Side-chain changes in a minibinder against a bacterial HAMP domain-containing protein

The target was a bacterial HAMP domain-containing protein, represented by a sequence that may cover only one domain. The site was a largely helical surface of nonpolar side chains interspersed with charged and polar ones. The binder had 64 residues and met the site with two helices.

Target sequence: MTLQVRDIAEVATAVAKGDLTQKVSVDVKGELGDLKDILNEMVDRLNVFGAEVTRVAREVGTEGILGGQANVPNVAGIWKELTDNVNYMASNLTLQVRDIANVATAVAKGDLSQKITVNVKGELADLKENLNQMVDSLNIFADEVTRVAREVGTEGRLGGQASVPNVGG

Starting binder: MSEKEKLKERFKEILEKYLGLIVFLRRILPFASSKNRKKIEKMIKEEEEEFEKELNEFLEDFLK

Here is the predicted structure of the unmutated complex.
């Protein structure tokens, strides 16, 4: 009993510390066996999720491939929410780079009336403020802007996050 | 739903609530700027501490 509970807690702790290679291997029965099965299934789901997060983060953050999307099949509940949040972040970075590039192009042509108008809230506001601190990631995005413009044209967006001039007092 | 089934759902909810976010944060950490890296490391530490607390509390309840 105590050893079996300890093994379950140790695997859960190892997962939290980033080790997704461990599973509960002790032969347990009854209700502890149910916890073992739940935890081991969670490790499997975390491995799939983590691999997709790593791939999207590398594509967007290092290789400058905008528009990357995590694909975690057969997800529901919190896993779908987490996957959707990863995809939301990646998509919003792509859109904000495009808006910034459009304003920068207008300024380069001498049009100083243009301003970055993306109205960002929640996660988007945090991302906007951190973009200057993530200059390396934006440099990668700039190389891909032309390529993304071809791809993003099929992803069209309707909404108030873009186009509203935000000129304060 | 039986008391046994409620406890199993609680365990699953604890794992989902914390481990998904922790894994996400750990997988993006190598790509973050040095300032954002420190912020992410602090978030991971806080989530790990809360997870351990809720996990231990659950295991105590489960064994009653």
């Amino acid at each position: 009993m105590t050893l079996q509970v300890r093994d379950i807690a140790e695997v859960a702790t190892a997962v939290a510390k980033g080790d997704l290679t461990q599973k509960v291997s002790v032969d347990v029965k009854g209700e502890l066996g149910d916890l073992k099965d739940i935890l081991n299934e969670m490790v499997d789901r975390l491995n799939v999720f983590g691999a997709e997060v790593t791939r999207v983060a590398r594509e967007v953050g290092t290789e400058g491939i905008l528009g990357g999307q995590a694909n975690v099949p057969n997800v529901a509940g919190i896993w779908k929410e987490l996957t959707d949040n990863v995809n939301y972040m990646a998509s919003n970075l792509t859109l904000q780079v495009r808006d910034i590039a459009n304003v920068a192009t207008a300024v380069a042509k001498g049009d100083l009336s243009q301003k970055i108008t993306v109205n960002v809230k929640g996660e988007l506001a945090d991302l906007k403020e951190n973009l200057n601190q993530m200059v390396d990631s934006l440099n990668i995005f700039a190389d891909e802007v032309t390529r993304v413009a071809r791809e993003v044209g099929t992803e069209g967006r309707l909404g108030g996050q873009a186009s509203v001039p935000n000129v304060g007092g | 739903m039986s008391e046994k089934e409620k406890l199993k759902e609680r365990f699953k909810e604890i794992l989902e609530k914390y481990l998904g976010l922790i894994v996400f944060l750990r997988r993006i950490l190598p790509f973050a700027s040095s300032k954002n890296r420190k912020k992410i490391e602090k978030m991971i530490k806080e989530e790990e501490e809360e997870f351990e607390k809720e996990l231990n509390e659950f295991l105590e309840d489960f064994l009653k």

All structures were computed, and every statement about binding is a prediction drawn from a modelled interface rather than a measurement. Each trial changed binder residues in the parent, the best design up to that point.

Trial 1 combined L15Y and E16M in the first helix. L15 lay against target L39 and M42, while E16 touched target M42, I78 and W79 and hydrogen-bonded to W79. The variant was predicted to bind far worse and could not be placed reliably. Crowding by tyrosine or loss of the hydrogen bond may have been responsible.

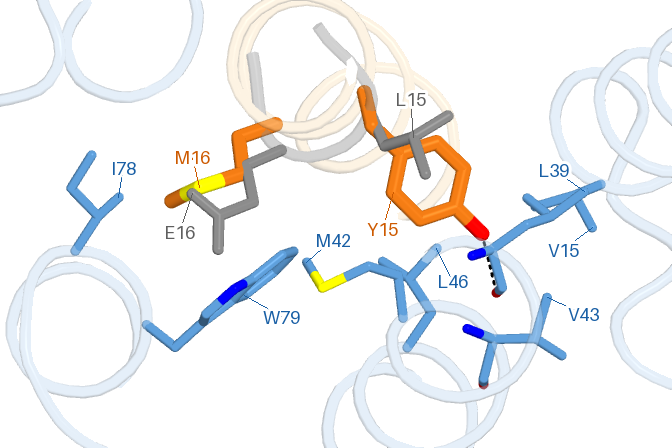
L15Y and E16M near target L39, M42 and W79, with old side chains gray, new ones orange and target residues blue. In every panel, a dashed line is a polar contact in that particular model; the text goes by what most predictions agree on, which may be fewer bonds.

Trial 2 made the single change F11E, at a ring resting on target L35, I38 and L39. The modelled interface deteriorated sharply, leaving no dependable pose. A carboxylate is costly to bury and probably could not replace the ring on this nonpolar patch.

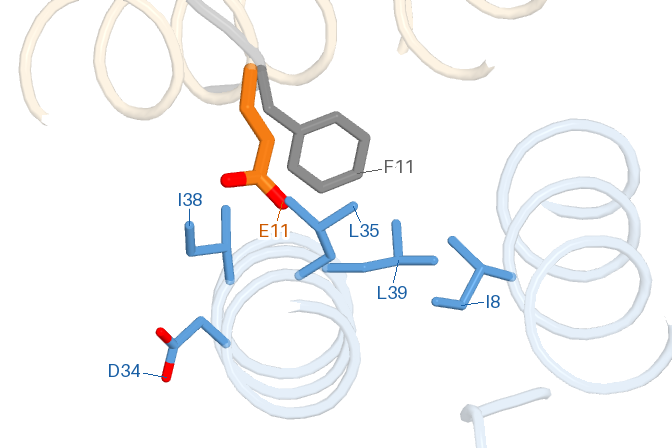
F11E, overlaid on the parent's pose, beside target L35, I38 and L39.

Trial 3 introduced N36P in the second helix, where asparagine only grazed target Q133. Predicted binding was about the same, and the parent was kept. Proline made no lasting target contact, consistent with a peripheral position. Elsewhere, binder K12 no longer sat near the like charge of target R45, and E16 stopped packing against target W79.

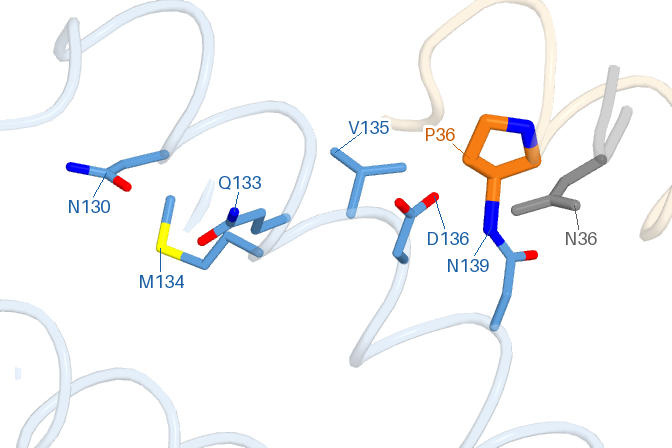
N36P near target Q133 and M134.

Trial 4 paired E16F with R26K. E16 held the hydrogen bond to target W79, and R26 lay along target K17 while hydrogen-bonding to the backbone of A16 and K17. This design was predicted to bind worse, and its placement was uncertain. Both changes altered hydrogen-bonding groups, so either could have contributed.

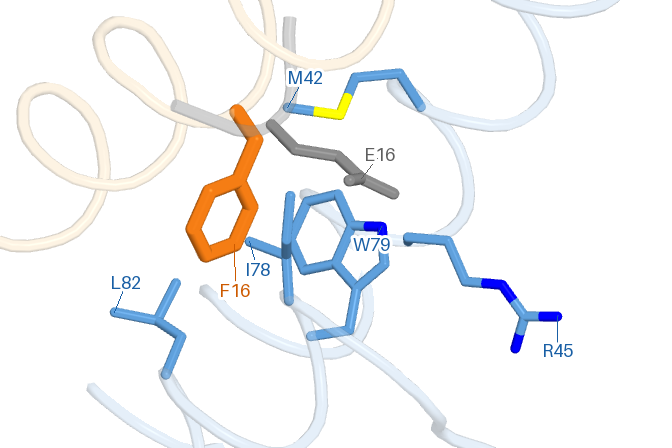
E16F beside target M42, R45 and W79.

In trial 5, L19I, F24M and F31L were made together. L19 contacted target V15, A16 and L46; F24 covered target F49, V53 and V86; and F31 met target A57 and R58. A large deterioration of the modelled interface followed, with no trustworthy pose. All three replacements were nonpolar, suggesting that shape mattered as well as hydrophobicity.

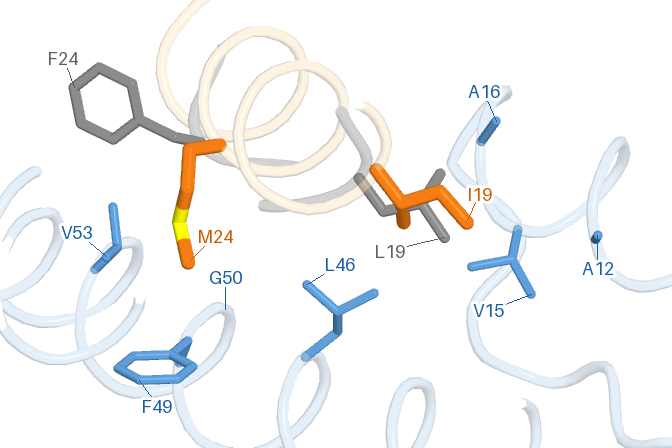
L19I and F24M among target V15, A16, L46, F49 and V53.

Trial 6 comprised L19F, I22W and F24N, changing the same leucine and phenylalanine along with an isoleucine that rested on target A16. The variant was predicted to bind worse and lacked a reliable placement. Added bulk near target A16, or a small amide facing target F49, could explain this.

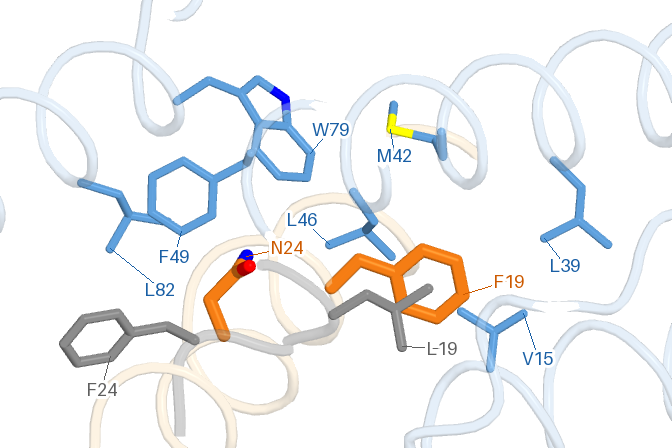
L19F and F24N near target V15, L46 and F49.

Trial 7 joined L15Y, at the contact with target L39 and M42, to R26T, at the backbone hydrogen bonds to target A16 and K17. Predicted binding was far worse, without a credible pose. Threonine probably could not reach that backbone. L15Y had now appeared in two large losses, though never alone.

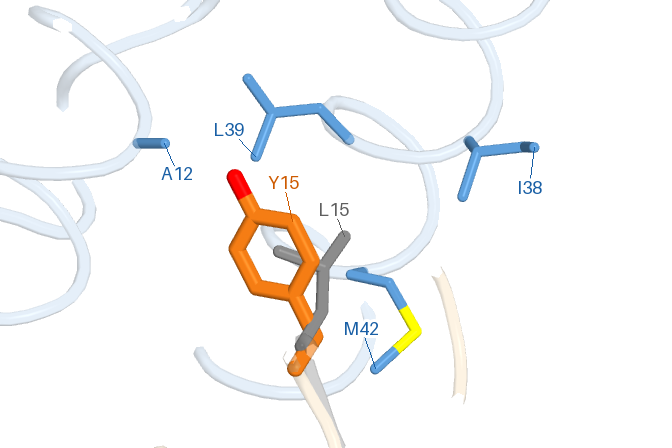
L15Y beside target I38, L39 and M42.

Trial 8 tested R26K alone, at the arginine bonded to the backbone of target A16 and K17. The modelled interface deteriorated, and no pose could be trusted. Because lysine kept the positive charge, the loss suggested a need for arginine's reach and its broad hydrogen-bonding guanidinium group. This change might also have accounted for trial 4.

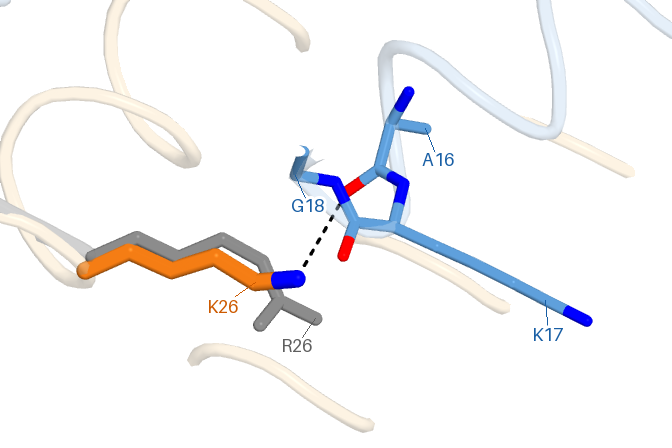
R26K next to target A16, K17 and G18.

Trial 9 combined L19V, R26D and N36F. The old residues touched, respectively, target V15, A16 and L46, target A16 and K17, and, faintly, target Q133. The design was predicted to bind far worse and had no reliable pose. Aspartate cannot donate hydrogen bonds as arginine does, and valine may have left a gap, but their effects were not separated.

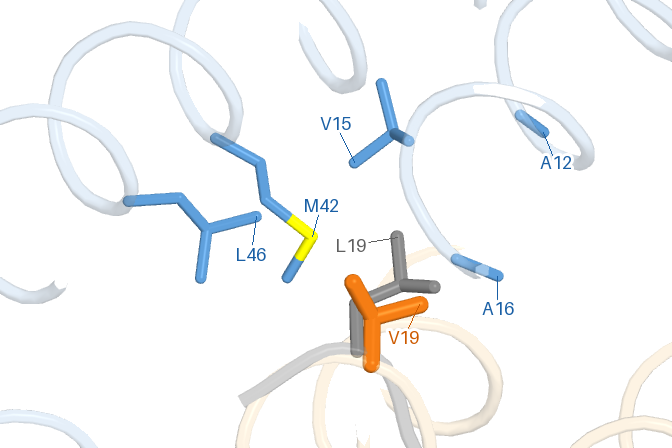
L19V near target V15, A16 and L46.

Trial 10 made F24Y and L59F. F24 lay on target F49, V53 and V86, and L59, in the second helix, touched target V5. The modelled interface improved, and this design became the parent. Y24 kept the same partners, while F59 reached target I8 and A9 as well as V5. The wider nonpolar coverage was a plausible cause, although neither change was tested alone.

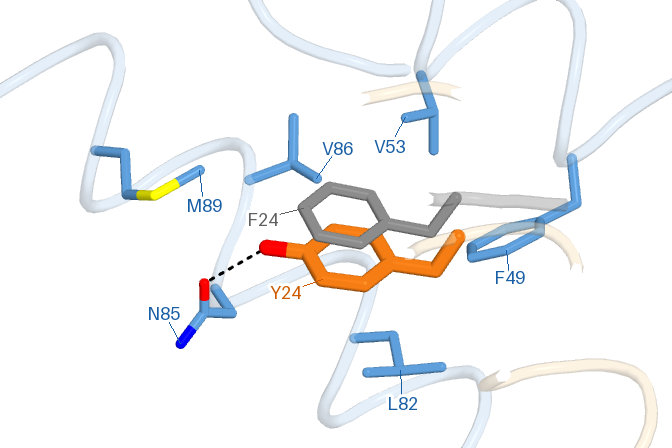
F24Y beside target F49, V53, N85 and V86.

Trial 11 introduced K39N at a second-helix position with no persistent target contact. The modelled interface was essentially unchanged, and the parent stayed. Asparagine also remained clear of the target. A backbone hydrogen bond between binder E16 and target W79 appeared without evident benefit.

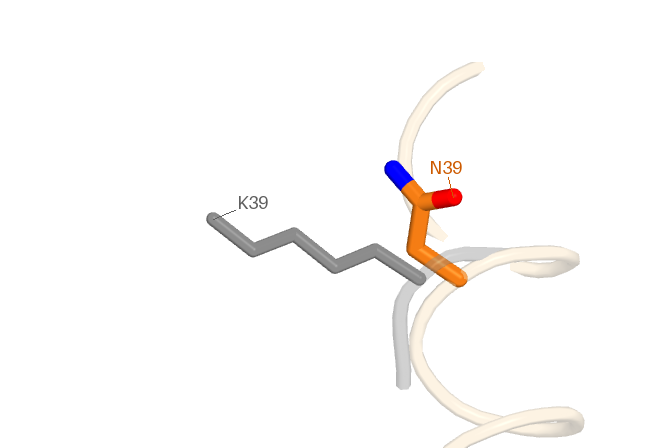
K39N, with no target residue close enough to be drawn.

Trial 12 shortened an acidic side chain with E48D, where glutamate formed a salt bridge with target K17. The variant was predicted to bind about as well and was not adopted. Aspartate only brushed target A16 and K17, suggesting that the salt bridge contributed little.

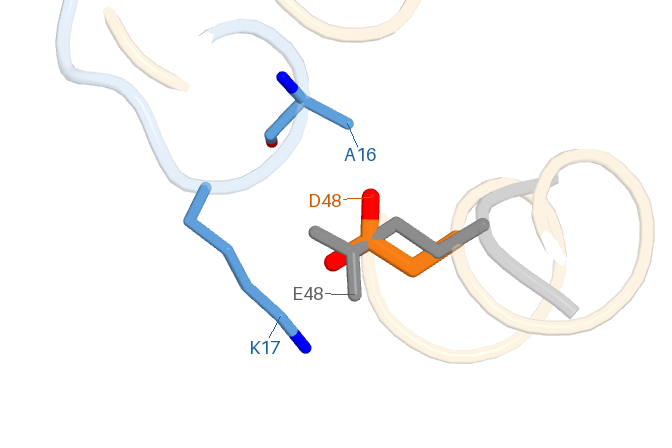
E48D near target A16 and K17.

Trial 13 placed G20P in the first helix, where glycine made only glancing contact with target L46, F49, W79 and L82. This variant was predicted to bind better and became the parent. Proline packed against target L46, I78 and W79. Binder E52 also gained a salt bridge with target K17, while Y24 lost contact with target V86. Proline often disrupts helices, but here its ring probably filled nonpolar space that glycine had left empty.

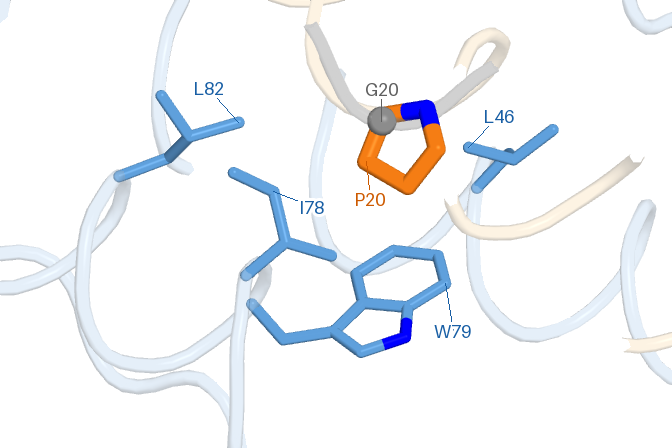
G20P among target L46, I78, W79 and L82.

Trial 14 brought together F11L, Y24R and R26K. F11 covered target L35, I38 and L39. Y24 now lay on target F49, V53 and L82 and hydrogen-bonded to N85, and R26 bonded to the backbone of target A16. The modelled interface deteriorated greatly, with no dependable placement. R26K had been unfavorable alone, and removing two rings from nonpolar patches probably added to the loss.

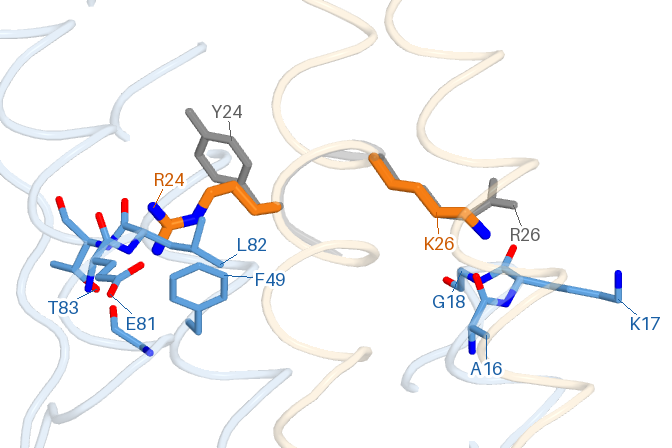
Y24R and R26K, overlaid on the parent's pose, near target F49, L82, A16 and K17.

Trial 15 consisted of L19Q, I22F and R27M. L19 touched target V15, A16 and L46, and I22 touched A16. R27 lay against target G50 and V53, hydrogen-bonding to the G50 backbone and to T54. The result was predicted to bind far worse. Q19 kept its neighbors and added hydrogen bonds to the backbone of target A12 and A16, F22 stayed on A16, and M27 retained only V53. Binder Y24 exchanged target V53 for V86, and F31 lost target R58. Losing the arginine's hydrogen bonds and burying an amide were both plausible costs.

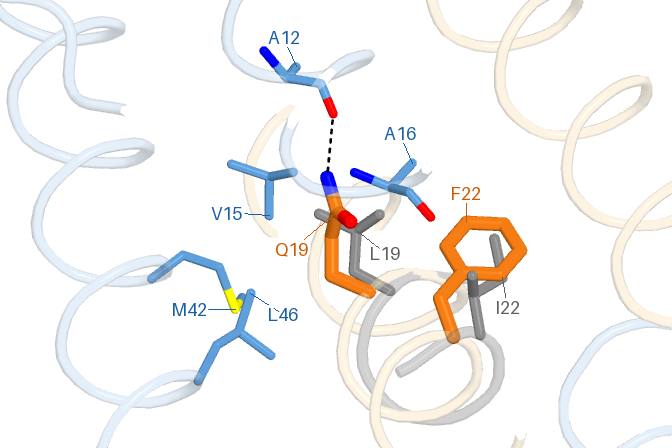
L19Q and I22F near target A12, V15, A16 and L46, with the parent overlaid on the new pose.

Trial 16 paired F11I, on target L35, I38 and L39, with V23E, on target L20 and L46. The modelled interface deteriorated markedly. I11 no longer reached L39, and E23 put a charge against the two leucines, both likely penalties. Binder E16 lost target M42 and a salt bridge with R45, and P20 lost target L46, although F59 gained target L35.

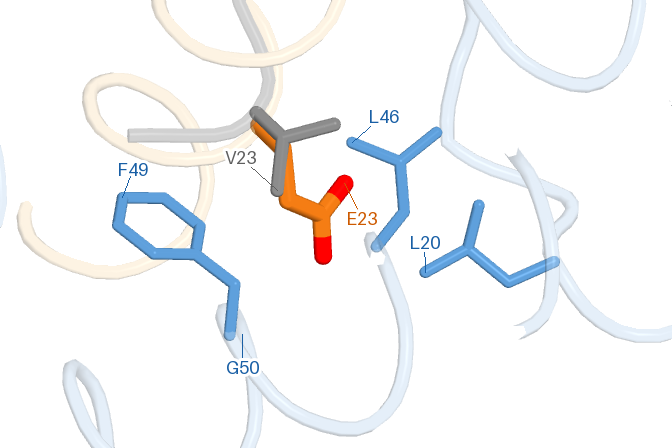
V23E beside target L20 and L46.

Trial 17 made K4R, K6R and E52F. K4 touched target E31 and formed a salt bridge with D34, K6 had no regular target contact, and E52 paired with target K17. The design was predicted to bind better and became the parent. R4 kept the lysine's contacts and added packing and a backbone hydrogen bond at target G30, while R6 stayed off the target. F52 traded the salt bridge for packing on target T13, A16 and K17. Binder L7 also gained target E31, and E48 packed against K17. The gain probably arose at position 4, position 52 or both.

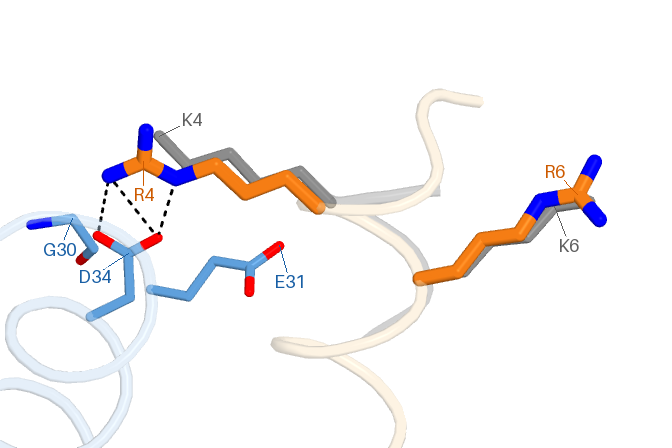
K4R and K6R near target G30, E31 and D34.

Trial 18 applied L55F, F62L and L63I to the second helix. L55 skimmed target A9 and A12, F62 covered target V5, E31, L32 and L35, and L63 touched V5. The modelled interface deteriorated. F55 packed on A9 and A12, but L62 barely reached E31, L32 and L35, and I63 shifted to target M1. Binder F52 lost target K17, and F59 exchanged target A9 for L35. Loss of the ring at position 62 may have outweighed the added packing at 55.

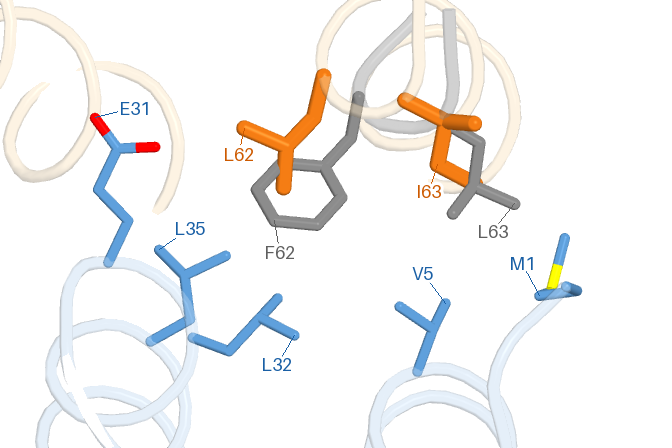
F62L and L63I near target M1, V5, E31, L32 and L35.

The best design overall came from trial 17 and carried K4R, K6R, G20P, F24Y, E52F and L59F. It was predicted to bind far better than the starting binder, with a confidently modelled interface.

Final binder: MSERERLKERFKEILEKYLPLIVYLRRILPFASSKNRKKIEKMIKEEEEEFFKELNEFFEDFLK

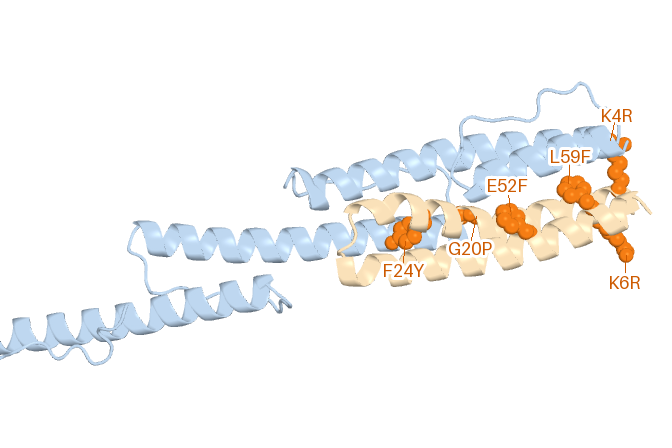
The whole final complex, with the target pale blue, the binder pale orange and side chains that differ from the start as orange spheres.

The predictions favored a nonpolar first-helix face: binder F11 on target L35, I38 and L39, leucines at 15 and 19, proline at 20 against target L46, I78 and W79, valine at 23, and an aromatic ring at 24 on target F49 and V53. They also favored arginines at 4, 26 and 27, which hydrogen-bonded to the target backbone, and second-helix phenylalanines at 52, 59 and 62. Only positions 11, 20 and 26 among these were changed alone, so the other preferences are less certain. Binder positions 36, 39 and 48 tolerated the changes tried. The models argued against placing charge on the nonpolar patches, shrinking the contacting rings, and replacing R26, even with lysine.